Researcher: What surface does the binder cover on this target, a GntR family transcriptional regulator from Mammaliicoccus?

Target: MTQTVKKYSDQVAVQGKTAEIKVIDLQVVPADDILCKHLSVSKNAPIQKIERIRQANSNITQYEVSYIPWETAPAITQKEAEDSLYRTLKEKYNQPIMRTVEKIEITFADDSIAKLLNYEVNHPCFYIETTTYGQNEKEIEYSISYFRGDITDFVIERNYINKGDV

Starting binder: MERPKIEAEHFPTYIKLTIYLEDENGKKREKPIFIPFDDDDDDDEYDLDDEDAFFLRRQLVLKFIIYFIVENYYNLYN

Co-folded model of the target and the binder:
Amino acid sequence: MTQTVKKYSDQVAVQGKTAEIKVIDLQVVPADDILCKHLSVSKNAPIQKIERIRQANSNITQYEVSYIPWETAPAITQKEAEDSLYRTLKEKYNQPIMRTVEKIEITFADDSIAKLLNYEVNHPCFYIETTTYGQNEKEIEYSISYFRGDITDFVIERNYINKGDV
Amino acid sequence: MERPKIEAEHFPTYIKLTIYLEDENGKKREKPIFIPFDDDDDDDEYDLDDEDAFFLRRQLVLKFIIYFIVENYYNLYN
């Protein structure tokens, strides 16, 4: 178990470092009942809704919708969300992440999710609901992510690509 | 029968992965797995404030879930 975990950890780390994030959409929406529950905000509070895809070597691995209260981090830009959303939260807004809770389900891609992931309809996906907590157990982000079910097939040695690719 | 609930709780130095099982009588069982991040001489590959590092944490969790599912099916004959 421990050796297997370390081996896969090294593979996953390489893959993550070659990834590119693209913002598909960025808007402000009023908090509905679901967002009020997950973010502990008032109904109709302004929430930044950020849709992004992550791809490695032109293979889309993740589609994610992030919900961040305006009050927590006002006016997050597209460039900040593409560079690093969590680093922006910590360094610009003083909202470091202390704990994250993910609820994970296996589901199947419908037409829209399959298109977003460049994936096959009815193929398996991981569906993840995440709440991110900052200082004092404050909810700073709620997100919904879809991962392709074949995600492990995209492992690449990123740290050594420029040294030994040839 | 209900789908199992799977929860990953990320802390700075480890992940707690919990798989909630429910049998045919509605009795619930939990099987927590702890995935520590004790060192790496390289860098902070699993830092919570680094979104690339968090993506790697997720992939590790998802690989663990896949292996858990496969192991359960192979244990039908054990």

Modeller: The binder's first strand pairs with the edge of a target sheet, along T100 to I104. Its helix lies across that sheet beside the target's N-terminal helix, and a binder loop reaches the target's R87 and K90. All structures and binding outcomes here are computed, not measured.

Researcher: What does I6V/F34V do? I6 pairs backbones with the target's I104 and packs against it, while F34 has no lasting contact.

Modeller: Predicted binding is reduced. V6 keeps the pairing but loses the packing, perhaps because valine is shorter, though F34V could also matter through the binder's fold.

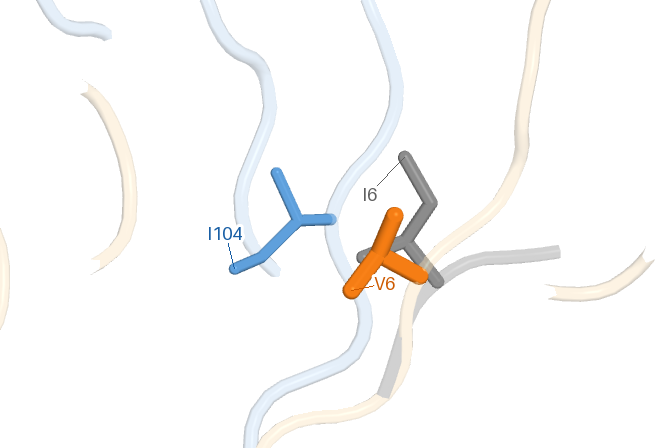
I6V beside the target's I104, with the old side chain gray, the new one orange and target residues blue. Each close-up shows one of several predicted models, with close polar atoms joined by dashes; the text follows the consensus of the predictions, so the two can differ.

Researcher: And E7T/F55V? E7, on the strand, touches the target's V101; F55, on the helix, lies against the target's R54, F147 and I151.

Modeller: Predicted binding is greatly reduced, and no reliable placement emerges. Valine probably cannot fill the space the ring occupies, although E7T may share the blame.

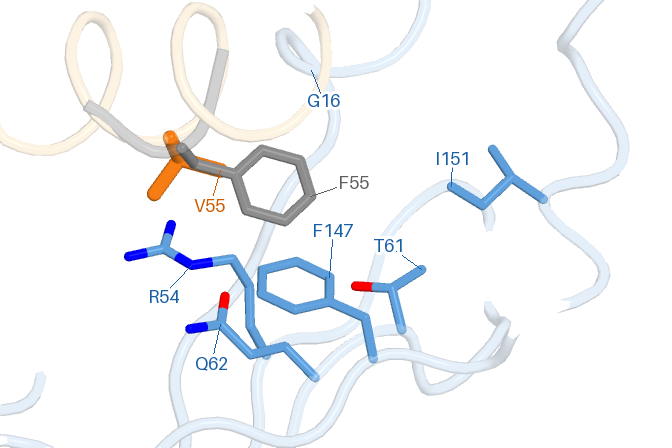
F55V with the target's R54, F147 and I151.

Researcher: Take E9W/F54E/F64H. E9 forms a salt bridge with the target's R99, F54 covers its Y86, T100 and E102, and F64 touches its V5.

Modeller: This variant has reduced predicted binding, and the binder shifts. W9 packs without the salt bridge, H64 only grazes the target's M1, and the binder's E54 sits near the target's E64. That repulsion and the lost bridge are both plausible costs.

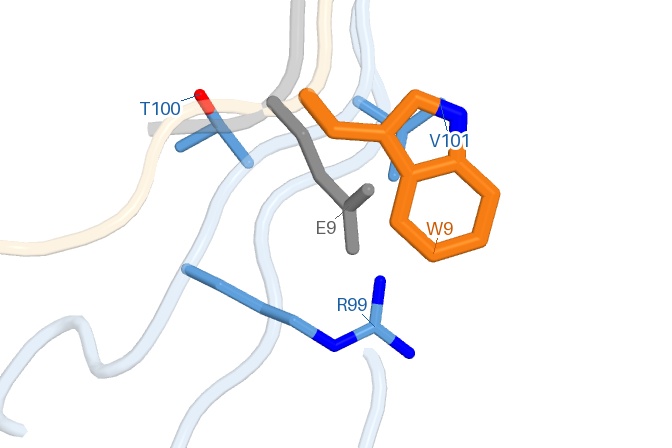
E9W with the target's R99, T100 and V101.

Researcher: What about D43W/L48W/K63H? In the loop, D43 makes no steady contact and L48 rests on the target's I97. On the helix, K63 meets the target's T152.

Modeller: Predicted binding is reduced. W43, W48 and H63 gain hydrogen bonds to the target's S9, I97 backbone and Y8, respectively. However, the binder's D49 loses its bonds to the target's R87 and I97 backbones, so the bulky rings may displace the loop.

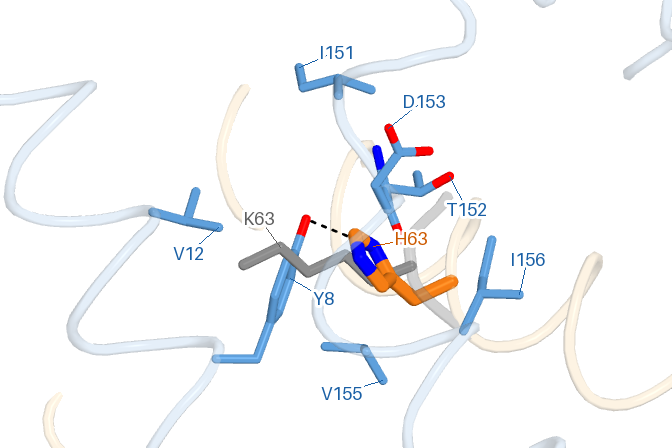
K63H with the target's Y8 and T152.

Researcher: How does V61T/F64L fare? Both are helix positions: V61 grazes the target's I104, and F64 contacts its V5.

Modeller: There is a large reduction in predicted binding. T61 still grazes I104, and L64 touches the target's V5 and Y8, while some packing along the target's strand disappears. The contacts hardly explain so large a loss; a polar threonine might unsettle the binder's own core.

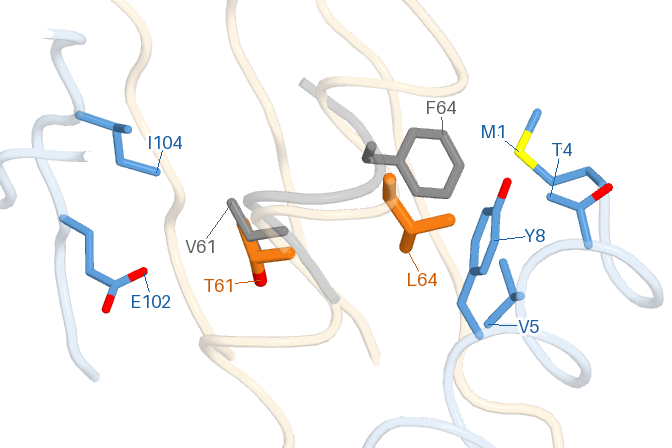
F64L and V61T with the target's V5, Y8 and I104.

Researcher: And D43T/L48Y, replacing the loop's free aspartate and its leucine on the target's I97?

Modeller: Predicted binding is reduced. T43 stays free and Y48 still lies on I97. The binder's E7 and F54 lose packing on the target's V101 and E102, but no clear cause stands out.

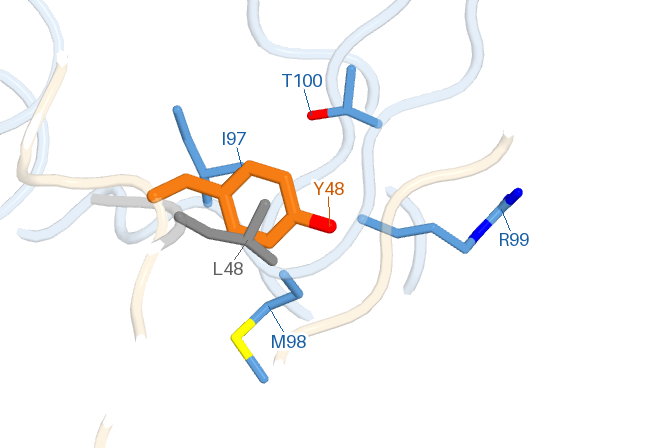
L48Y beside the target's I97.

Researcher: Consider A8K/E51T/K63W. A8 pairs backbones with the target's E102, and K63 touches its T152. E51, at the helix start, bridges to the target's R52, bonds to its L85 backbone and packs on its Y86, though close to its acidic E64.

Modeller: Predicted binding is sharply reduced, leaving no trustworthy pose. Losing the acid at 51 or crowding the interface with larger side chains could each be responsible.

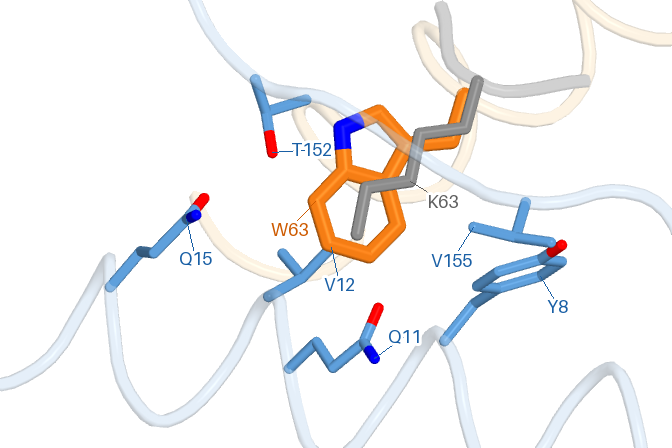
K63W with the target's Y8, V12 and T152.

Researcher: What of E51R/F54H? That reverses the charge facing the target's R52 and changes the ring on its Y86, T100 and E102.

Modeller: Here too, predicted binding is greatly reduced. R51 lies near the target's R52 and R54, so repulsion probably replaces attraction. H54 keeps Y86 and T100, but the binder's D49 loses its backbone bonds.

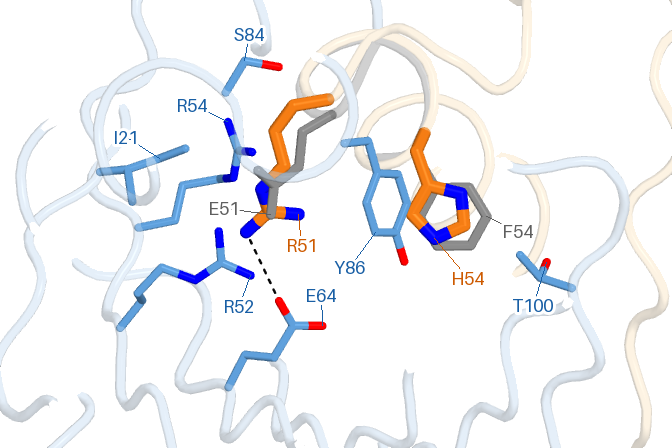
E51R and F54H with the target's R52, R54, Y86 and T100.

Researcher: And D43Q/E51I, changing the free loop position and putting a hydrocarbon where E51 meets the target's R52 and L85?

Modeller: Predicted binding is reduced. Q43 touches nothing steadily. I51 packs on the target's S84 and Y86 but makes neither the salt bridge nor the hydrogen bond, suggesting that packing alone is insufficient here.

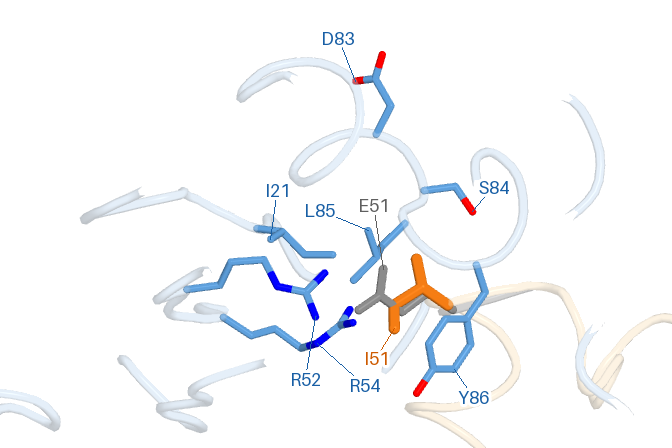
E51I with the target's R52, S84, L85 and Y86.

Researcher: Take E9A/D49E/R58Q. E9 bridges to the target's R99. D49 bridges to its K90 and bonds to its R87 and I97 backbones. R58, on the helix, pairs with the target's E64 and E102 and lies on its F147.

Modeller: The combination reduces predicted binding. Salt bridges vanish at all the replaced positions, although E49 keeps the I97 bond and Q58 hydrogen-bonds to E102. The lost charge pairs may matter, but their separate costs are unknown.

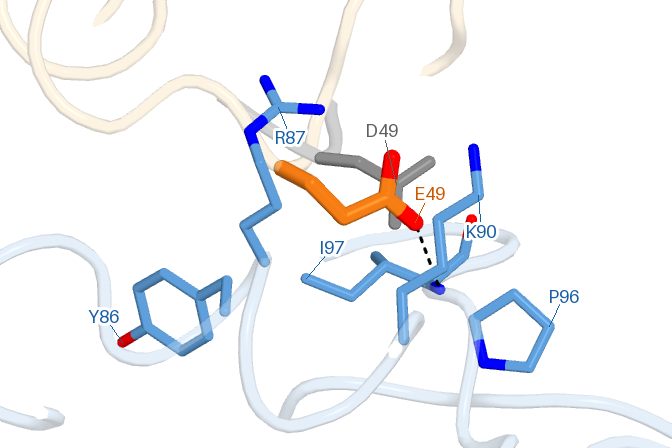
D49E with the target's R87, K90 and I97.

Researcher: What happens with D49E/E51K/L62N? The acids face the target's K90 and R52, and L62, mid-helix, sits on its F126 and F147.

Modeller: Predicted binding is drastically reduced, with no dependable pose. Lysine beside the target's arginines and asparagine against its aromatic rings both look like poor matches.

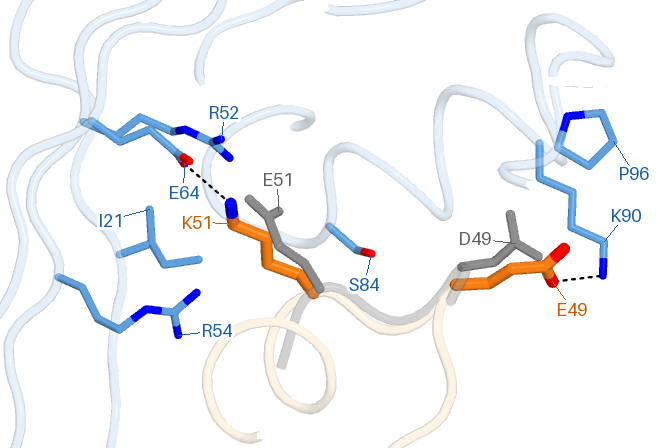
E51K and D49E with the target's R52, R54 and K90.

Researcher: And L48E/F54Y/F55D? These replace the leucine on the target's I97, the ring on its Y86 and the ring on its F147 and I151.

Modeller: Predicted binding is reduced by a wide margin. Y54 adds hydrogen bonds to the target's T100 and E102, and D55 bridges to the target's R54. But D55 leaves F147 and I151, and E48 leaves I97. The polar gains probably cannot repay that lost nonpolar packing.

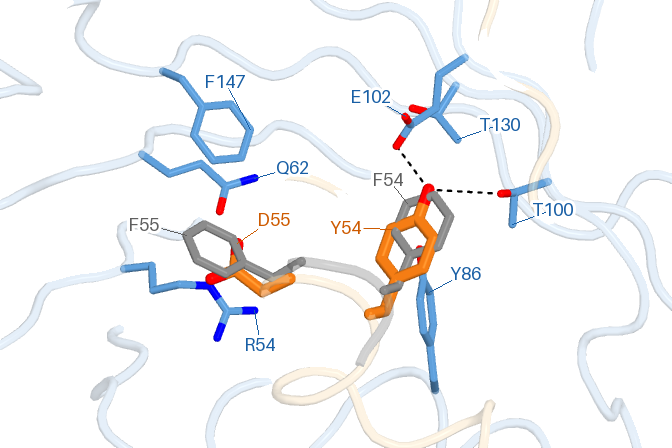
F54Y and F55D with the target's R54, Y86, T100, E102 and F147.

Researcher: How about F54H/L56N/Q59L along the helix? F54 covers the target's Y86, T100 and E102, L56 touches its V12 and A13, and Q59 touches V12.

Modeller: Predicted binding is essentially unchanged, so the parent stays. H54 keeps only Y86 and N56 only V12, while L59 extends to the target's Q15 and I151. Gains and losses may cancel. Since histidine is tolerated here, E51R looks the likelier problem in E51R/F54H.

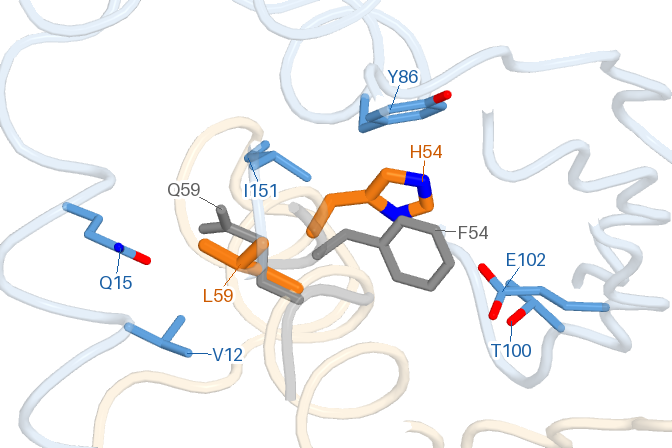
Q59L and F54H with the target's V12, Q15, Y86 and I151.

Researcher: What does L62M/K63Q do? L62 rests on the target's F126 and F147, and K63 on its T152.

Modeller: Predicted binding is improved, and this variant becomes the parent. M62 keeps both rings and also reaches the target's I151 and T152. Q63 hydrogen-bonds to the target's Y8, T152 and D153 backbone. A flexible nonpolar chain and a neutral amide seem to suit these neighbouring sites, though neither earns the credit alone.

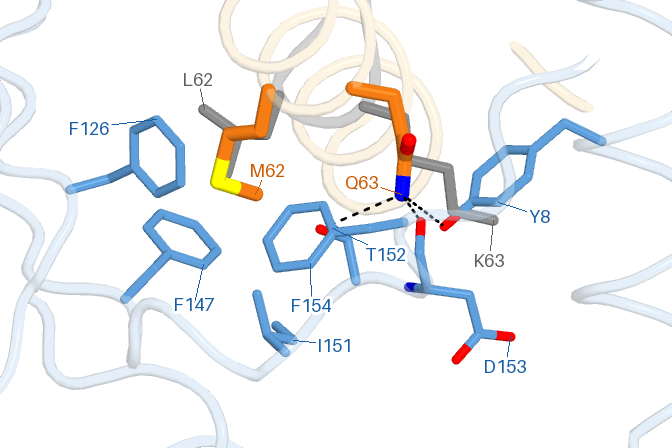
K63Q and L62M with the target's Y8, F126, F147, I151, T152 and D153.

Researcher: On that parent, what about D38E/D49W? In the loop, D38 bridges to the target's K6, while D49 bridges to its K90 and bonds to its I97 backbone.

Modeller: Predicted binding is reduced. E38 loses contact, and W49 packs on K90 and pairs backbones with the target's R87, but gives up the I97 bond. Losing the salt bridges to both lysines is a likely cost.

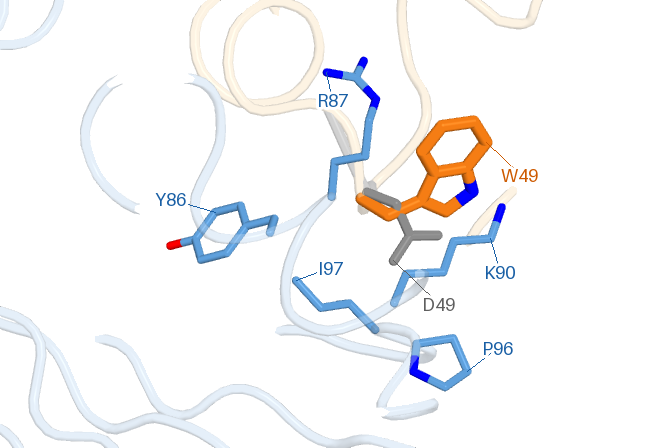
D49W with the target's R87, K90 and I97.

Researcher: And E51D/R58Q/F64E? E51 bridges to the target's R52 but lies near its E64. R58 pairs with the target's E64 and E102, and F64 touches its M1 and V5.

Modeller: These replacements improve predicted binding and are carried forward as the parent. D51 keeps the R52 bridge, adds hydrogen bonds to the target's S84 and Y86 backbone, and no longer sits near the target's E64. Q58 bonds to E102 and packs on F147, while the binder's E64 has no steady contact. The shorter acid plausibly fits better, especially as R58Q also appears in a variant that fares worse, but its effect is not isolated.

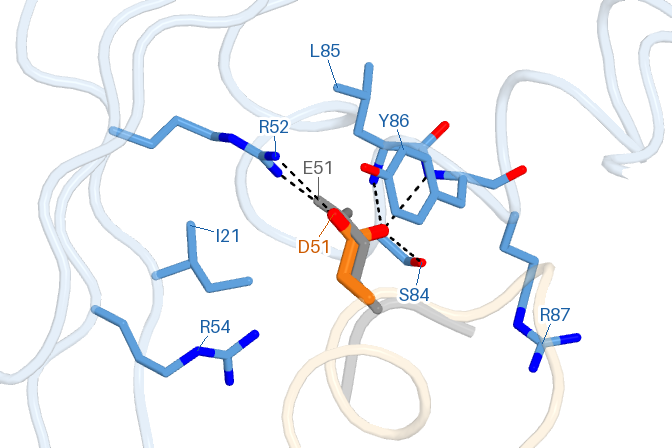
E51D with the target's R52, R54, S84, L85 and Y86.

Researcher: What about I6V/Y46F/D49W? I6 lies on the target's I104, Y46 in the loop hydrogen-bonds to its S9, and D49 holds its R87, K90 and I97.

Modeller: Relative to the parent, predicted binding is reduced. V6 keeps its contacts this time, but F46, lacking the hydroxyl, leaves S9, and W49 merely packs on I97. The loop's lost polar bonds are the likelier cause.

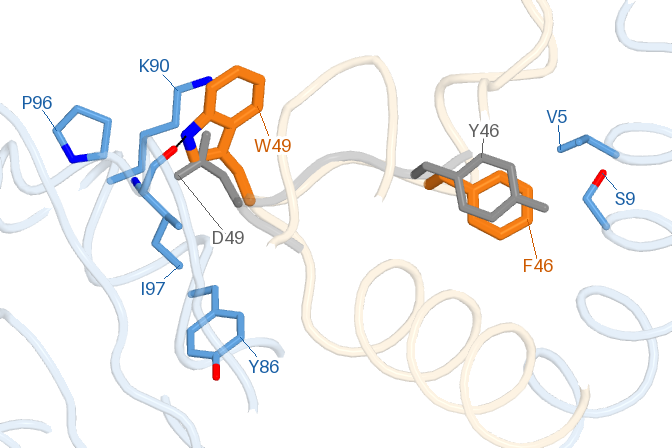
D49W and Y46F with the target's S9, K90 and I97.

Researcher: Which design is best overall?

Modeller: The one carrying E51D/R58Q/L62M/K63Q/F64E. Its predicted binding is greatly improved over the start, and its interface is modelled with confidence.

Its sequence: MERPKIEAEHFPTYIKLTIYLEDENGKKREKPIFIPFDDDDDDDEYDLDDDDAFFLRQQLVMQEIIYFIVENYYNLYN

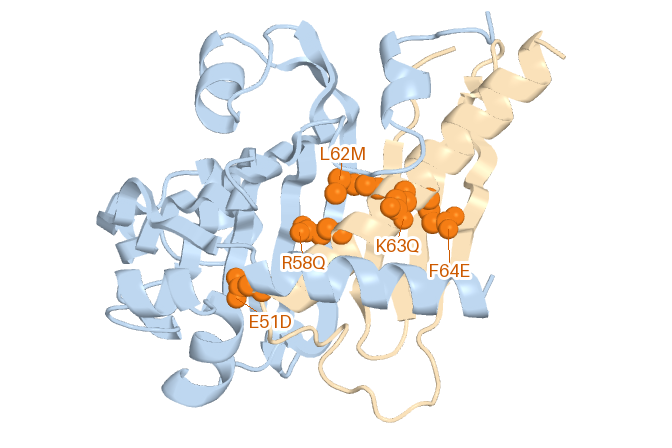
The final complex, with the target pale blue, the binder pale orange and side chains that differ from the start as orange spheres.

Researcher: So what does this target want from a binder?

Modeller: The predictions favor a strand paired with the target's edge through binder I6, A8 and H10, with E9 facing the target's R99. In the loop they favor Y46 at the target's S9, leucine at 48 on its I97 and aspartate at 49 by its K90. The helix does best with a short acid at 51 beside the target's R52, a ring at 54 on its Y86, and phenylalanine at 55 and methionine at 62 over its nonpolar F126, F147 and I151 patch. Glutamine at 63 suits the target's Y8 and T152, while the arginine at 58 and ring at 64 appear dispensable.

They disfavor positive charge or loss of the acid at 51, small or polar residues at 55 and 62, and bulky rings at 48 and 49. Every variant combines replacements, so these preferences remain inferences.